# Shaping a minibinder against Neisseria H.8

A proline, set between a phenylalanine and a glycine in a surface loop, is the landmark of this site on the plastocyanin-like domain of outer membrane protein H.8 from Neisseria meningitidis serogroup B. A 93-residue minibinder faces it with helices 3 and 4. Every structure and every verdict on binding here comes from prediction, not measurement.

Target sequence: GNCAATVESNDNMQFNTKDIQVSKACKEFTITLKHTGTQPKASMGHNLVIAKAEDMDGVFKDGVGAADTDYVKPDDARVVAHTKLIGGGEEASLTLDPAKLADGEYKFACTFPGHGALMNGKVTLVD

Starting binder: DEEFFRLWFELAEMVKKRASKSELIKHLEKLKAVAKDEDVAGFAQHFIWFLQIPKESEEMWEDVELTAEALYALAMMKRRRRLARRLGLKPPQ

Here is the predicted structure of the unmutated complex.
Amino acid sequence: GNCAATVESNDNMQFNTKDIQVSKACKEFTITLKHTGTQPKASMGHNLVIAKAEDMDGVFKDGVGAADTDYVKPDDARVVAHTKLIGGGEEASLTLDPAKLADGEYKFACTFPGHGALMNGKVTLVD
Amino acid sequence: DEEFFRLWFELAEMVKKRASKSELIKHLEKLKAVAKDEDVAGFAQHFIWFLQIPKESEEMWEDVELTAEALYALAMMKRRRRLARRLGLKPPQ
């Protein structure tokens, strides 16, 4: 199957999707985040962070003081993978092992403080 | 920095009391104006834009609280870096 996906984000605090489908046939899956806006990283930064649905609130909370590590707590064991924080016109990628998604319900979100309620969706492991 | 942090503590009390969005925005304009670091001012502007989204919920207030904490953490990190440079020390990571 297809082992890559592209997700867009913008200056209106939106991702262009609510679901990322990850094929379990892939040894490695790559998600590329693009920021189609023009605003700087400091004021409208976006990342894409993957964790279990039940863990995401803790990931947000522990990331608020972590500006130097893309608003993700260093070595957060709950985070399967994340991109760097990017500003308008930039892009960044993450890679993950689809097998890491098999033990629960996973979500993706932007952990830039204040973005999480609008910028999230589910990560669906598919055949 | 001292004026910024005094204003931040006032903001924190306003958030705890769930002050109106217009009151919070007025206060954030003050924080933006006295910020010594361009990234801190940019983050304050982000907070203003976030508050202008027409959304009222418990999830919104959780994000407001997190955003206020993030503003503080960013400002403190930048202050520590400026202080380290002024003293001839390597900046903290």
């Amino acid at each position: 199957g297809n082992c890559a996906a592209t997700v867009e984000s913008n200056d209106n605090m939106q991702f262009n999707t609510k679901d990322i489908q990850v094929s379990k046939a892939c040894k490695e899956f790559t998600i590329t985040l693009k920021h189609t806006g023009t605003q700087p990283k400091a004021s409208m930064g976006h990342n894409l962070v993957i964790a279990k649905a039940e863990d995401m609130d803790g990931v947000f909370k522990d990331g608020v003081g972590a500006a130097d590590t893309d608003y993700v707590k260093p070595d957060d064991a709950r985070v399967v993978a994340h991109t760097k924080l990017i500003g308008g016109g930039e892009e960044a990628s993450l890679t993950l092992d689809p097998a890491k998604l098999a033990d629960g319900e996973y979500k993706f979100a932007c952990t830039f403080p204040g973005h999480g309620a609008l910028m999230n969706g589910k990560v669906t492991l598919v055949d | 920095d001292e004026e910024f942090f005094r204003l931040w503590f006032e903001l924190a009390e306003m958030v705890k009391k769930r002050a109106s969005k217009s009151e919070l925005i007025k206060h954030l304009e003050k924080l933006k104006a006295v910020a010594k670091d361009e990234d801190v001012a940019g983050f304050a502007q982000h907070f203003i834009w976030f508050l202008q989204i027409p959304k009222e919920s418990e999830e919104m207030w959780e994000d407001v609280e997190l955003t206020a904490e993030a503003l503080y953490a960013l400002a403190m990190m930048k202050r520590r870096r400026r202080l380290a440079r002024r003293l001839g020390l390597k900046p903290p990571q």

All changes are in the binder, and each variant is made from and compared with the best design so far, the incumbent.

## Helices 3 and 4 around the proline loop

The first variant combines G42D, L66F and L74R. Originally, L66 rests on target V64, G42 grazes target A42 and S43, and L74 grazes target A67 and Y71. Compared with the incumbent, this binder shows a large loss of predicted affinity. It has no reliable placement, and no single change can be blamed.

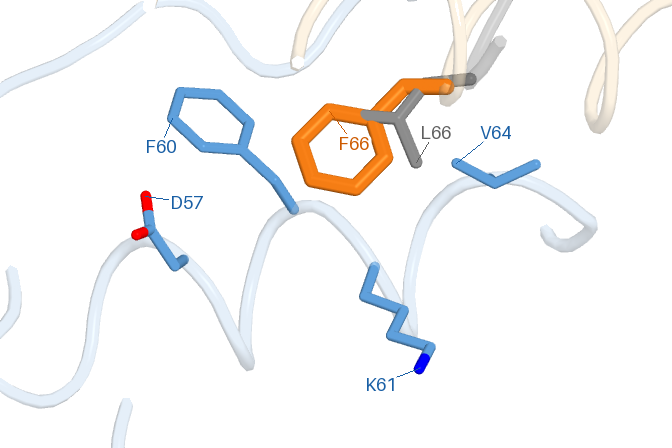
L66F beside target F60, K61 and V64, with the old side chain gray, the new one orange and target residues blue. Throughout, dashed lines are the polar contacts of just the one model drawn; some don't hold up in repeat predictions, and the text doesn't count them.

H46M replaces a helix 3 histidine that touches target S43, F112 and H115 and hydrogen-bonds to the P113 backbone. With it in place, predicted binding is weaker. Methionine keeps S43 and F112 but loses H115 and the hydrogen bond, suggesting that a nonpolar chain suits this partly polar spot less well.

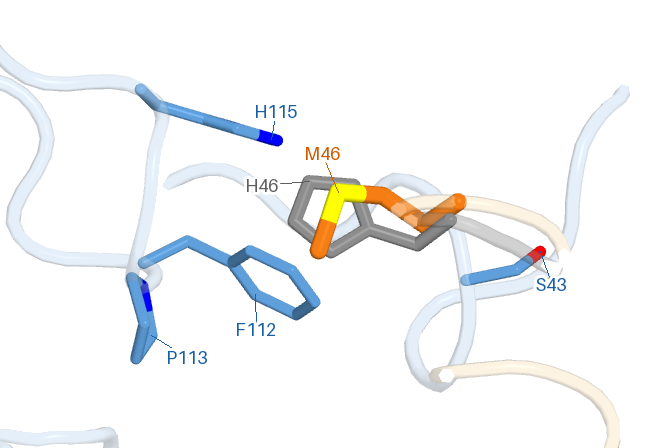
H46M with target S43, F112, P113 and H115.

L74V shortens the helix 4 leucine that skims target A67 and Y71. The variant is modelled as a compromised binder. Valine skims the same residues, so the contacts do not explain the loss; its lower helix propensity may contribute.

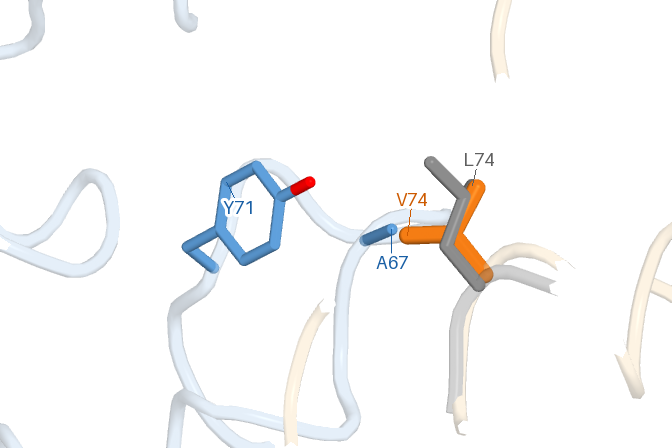
L74V with target A67 and Y71.

L66Y, A70V and L74Y enlarge helix 4 residues that meet target V64, P113 and, faintly, A67 and Y71, respectively. The binder carrying them shows a large loss of computed affinity. No dependable complex emerges, possibly because the added bulk holds the helix off the target.

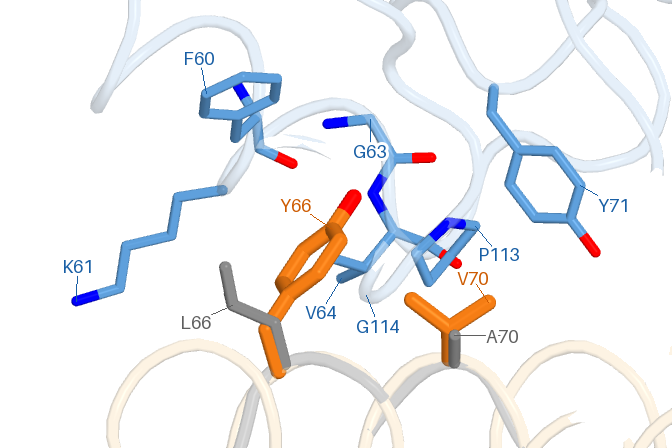
L66Y and A70V, laid onto the incumbent's pose, near target K61, V64 and P113.

K55N alters a loop lysine that brushes target A117, while A70V alters the alanine against target P113. With both in place, binding is expected to be far weaker. The binder's position becomes uncertain. Crowding at position 70 is plausible, though this pair does not isolate it.

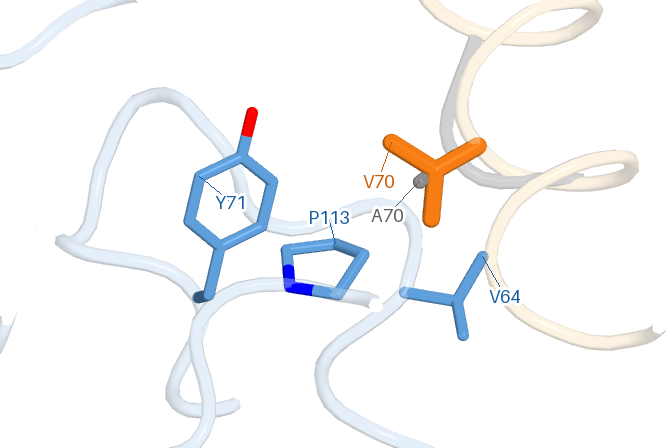
A70V with target V64, Y71 and P113.

H46E puts an acid in place of the histidine lying against target S43, F112 and H115 and bonded to the P113 backbone. The variant is predicted to be severely compromised. It finds no convincing fit, perhaps because burying a carboxylate near backbone carbonyls is costly.

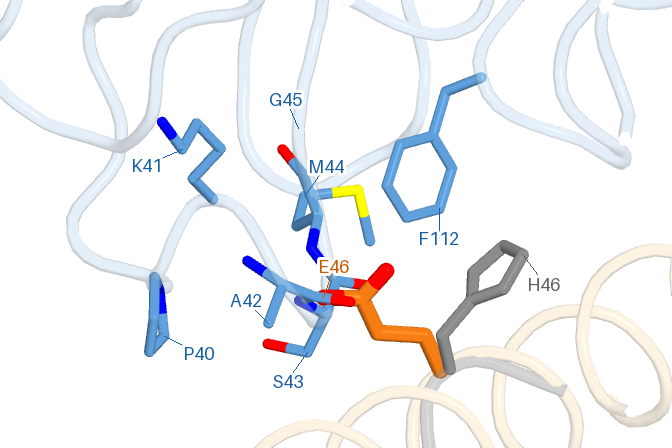
H46E, laid onto the incumbent's pose, near target S43, M44 and F112.

F50K, L66T and A70I change the binder's contacts with target M13 and G114, V64, and P113, respectively. Against the incumbent, predicted affinity falls steeply, and the modelled complex is unreliable. Charge on a hydrophobic patch, reduced packing at 66 or bulk at 70 could each be responsible.

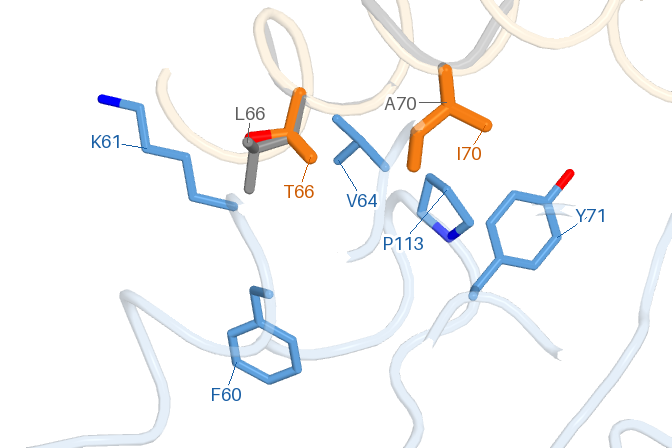
A70I and L66T, laid onto the incumbent's pose, near target K61, V64 and P113.

## The central loops and the rim at target D68

H46S, D63E and M77K come together. H46 lies against target S43 and the proline loop, D63 touches target G114, and M77 touches target D68. With these changes, predicted binding is stronger, and the variant becomes the incumbent. S46 hydrogen-bonds to the target's S43 backbone, E63 to its G114 backbone, and K77 forms a salt bridge with its D68. Any of these might help, but their effects are not separated.

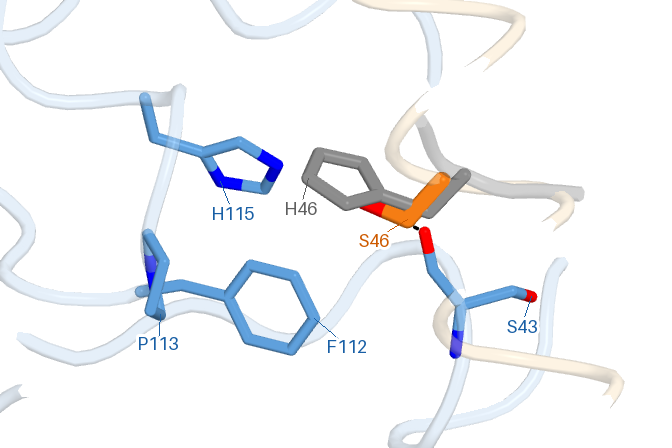
H46S with target S43, F112, P113 and H115.

L74I and R81E alter helix 4 residues in only slight contact, L74 with target A67 and Y71, and R81 with target D68. The variant is predicted to be about equivalent to the incumbent and is not kept. I74 settles on target A67, E81 has no lasting contact, and binder E62 pairs with target K61. The S46 hydrogen bond and A70's contact with target P113 disappear, so gains and losses may cancel.

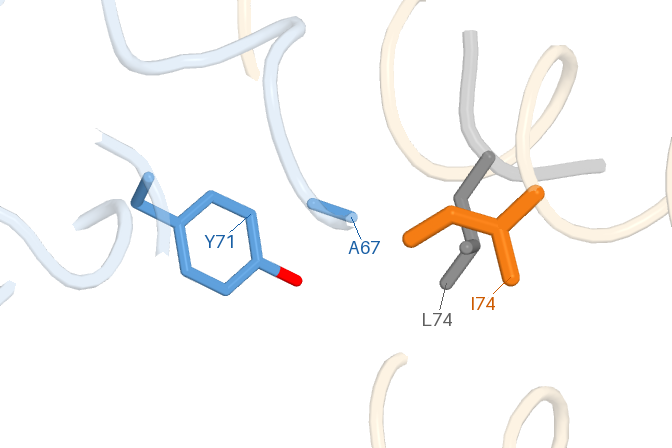
L74I with target A67 and Y71.

K77L removes the lysine that forms a salt bridge with target D68. The binder carrying it shows a gain in predicted affinity and becomes the incumbent. Leucine hardly reaches D68, so the contacts do not account for the gain. Exposed salt bridges are often worth little, and leucine may favor the helix.

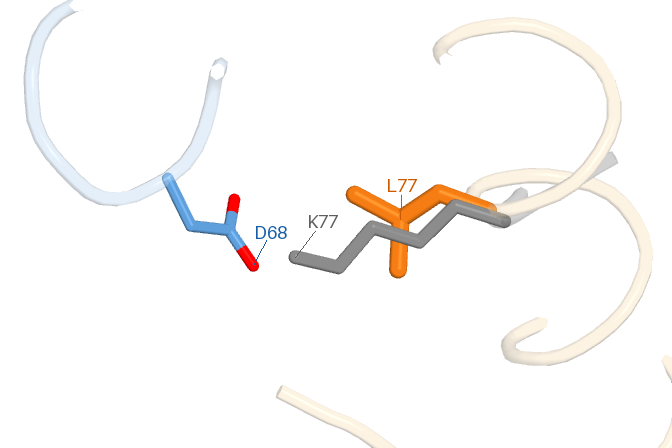
K77L beside target D68.

## The hydrophobic center

W49G and F50Q remove helix 3 aromatics: W49 covers target Q39, S43 and M44, and F50 lies on target G114. With both changes, computed binding is far weaker. G49 makes no stable contact, while Q50 still meets G114. Losing the tryptophan's broad surface is a likely cause, though glycine's flexibility or the missing phenyl ring could also matter.

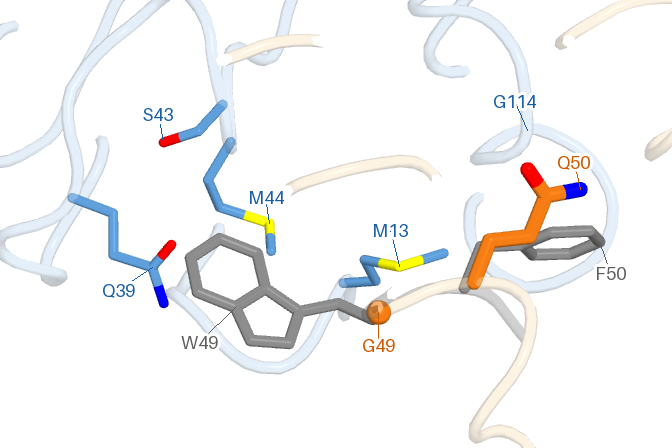
W49G and F50Q with target M13, Q39, S43, M44 and G114.

S46M replaces the serine that touches target S43 and F112 and bonds to the S43 backbone. The variant is modelled as a badly compromised binder. M46 keeps both neighbors and reaches target M13, but lacks the hydrogen bond. Binder I53 leaves target L118, and binder E63 shifts from target G114 to A117, suggesting that the longer chain disturbs nearby packing.

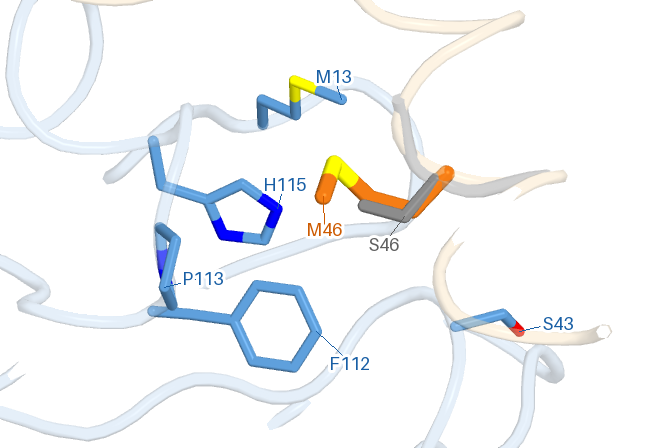
S46M with target M13, S43 and F112.

A70F puts a ring where alanine nestles against target V64 and P113. This binder shows a large loss of predicted affinity and cannot be placed with confidence. Since every variant enlarging position 70 fares similarly, there is probably room for little more than a methyl group.

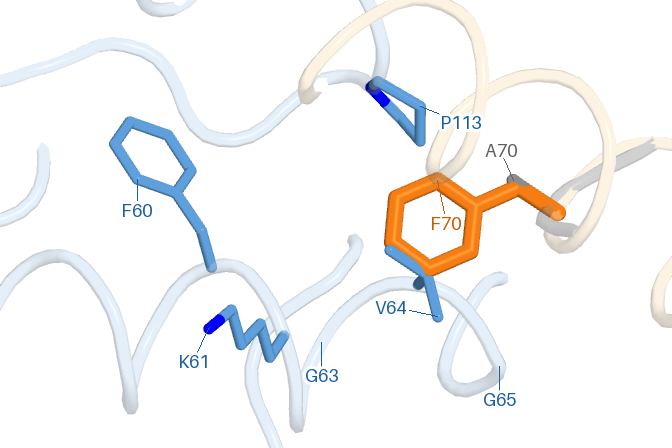
A70F, laid onto the incumbent's pose, near target F60, V64 and P113.

T67I replaces a helix 4 threonine that touches target P113 and hydrogen-bonds to the G114 backbone. With it in place, predicted binding is stronger, and the change is carried forward. I67 lies against both residues and binder L77 now meets target D68, although S46 loses its hydrogen bond. Nonpolar cover for the proline loop appears to outweigh the lost polar bonds.

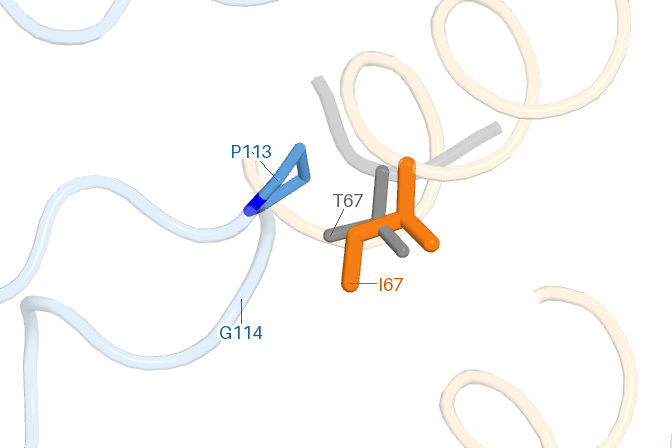
T67I with target P113 and G114.

W49T, F50Y and L74W change the tryptophan over target Q39, S43 and M44, the phenylalanine on target G114, and the leucine near target A67 and Y71. The variant is predicted to be a far poorer binder, with no trustworthy arrangement on the target. Losing W49 is again a suspect, but it is not tested alone.

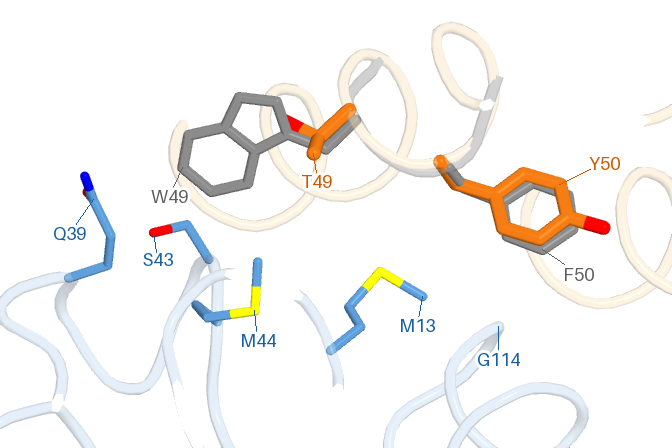
W49T and F50Y, laid onto the incumbent's pose, near target M13, Q39, M44 and G114.

## The flanks at target L118 and V64

P54M changes a loop proline with no lasting target contact, and E63A trims a glutamate that now only grazes target G114. The binder carrying both shows a gain in predicted affinity and becomes the incumbent. M54 lies across target A117 and L118, while A63 makes only glancing contact. Binder F50 gains target M13 and L118, S46 recovers its hydrogen bond, and L77 loses its packing with target D68. A wider hydrophobic patch is the likely reason, though either change may contribute.

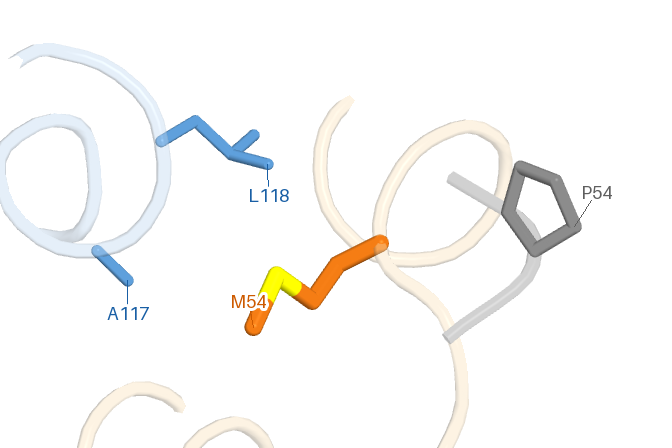
P54M with target A117 and L118, the old binder laid onto the new pose.

S46E, L66W and Q93N alter the serine at target S43 and F112, the leucine on target K61 and V64, and the terminal glutamine that brushes target D68. With these in place, binding is expected to be far weaker. No credible complex is found. Glutamate at 46 may be enough to explain this, given H46E, but W66 could also crowd the interface.

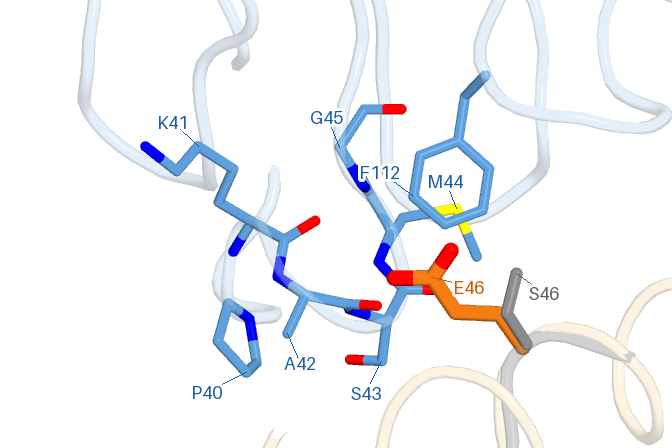
S46E, laid onto the incumbent's pose, near target S43, M44 and F112.

F43Y adds a hydroxyl to the helix 3 ring on target F112 and P113. It comes with E69Q and A73Q, at helix 4 positions that skim target V64 and, for A73, G65. The variant is modelled as a greatly compromised binder. Y43 and Q73 keep their neighbors and Q69 closes on V64, but binder D39 loses target A42 and binder A70 loses V64. Added bulk may shift the helices, though the cause is unresolved.

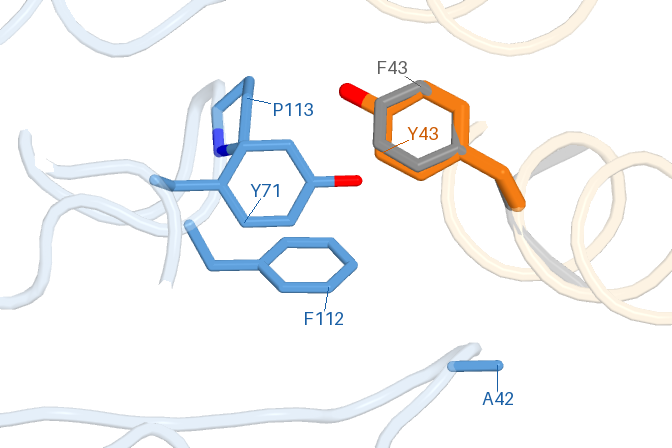
F43Y with target A42, Y71, F112 and P113.

## The whole interface

The best design carries H46S, P54M, D63A, T67I and M77L relative to the start. Its predicted binding is far stronger, and its interface is modelled with confidence.

Final binder: DEEFFRLWFELAEMVKKRASKSELIKHLEKLKAVAKDEDVAGFAQSFIWFLQIMKESEEMWEAVELIAEALYALAMLKRRRRLARRLGLKPPQ

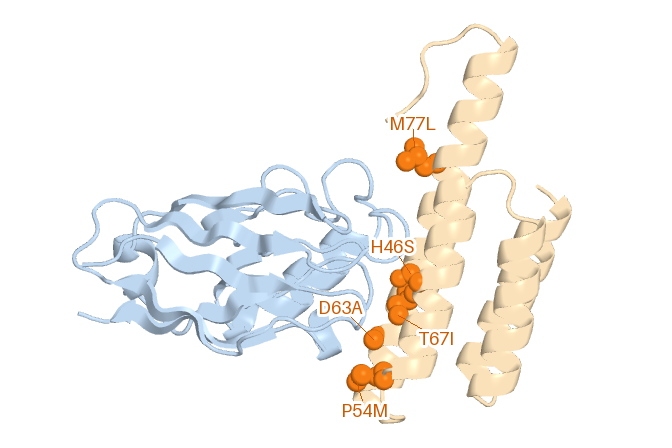
The final complex, with the target pale blue, the binder pale orange and side chains that differ from the start as orange spheres.

The predictions favor nonpolar cover for the target's F112, P113 and G114 loop, supplied by binder F43, F50, I67 and a small A70. Around this center, they favor keeping a broad aromatic at binder 49 for target Q39, S43 and M44, leucine at 66 for target K61 and V64, and hydrophobic chains at 53 and 54 for target M13, A117 and L118. Support for these outer positions comes from contacts and combined changes.

Binder position 46 fares best in designs with a small, neutral polar residue, and leucine outdoes valine at 74. Binder R81 forms a salt bridge with target D68, yet leucine is preferred to lysine at 77. The predictions argue against methionine or glutamate at 46, added bulk at 70, and stripping the aromatics from helix 3.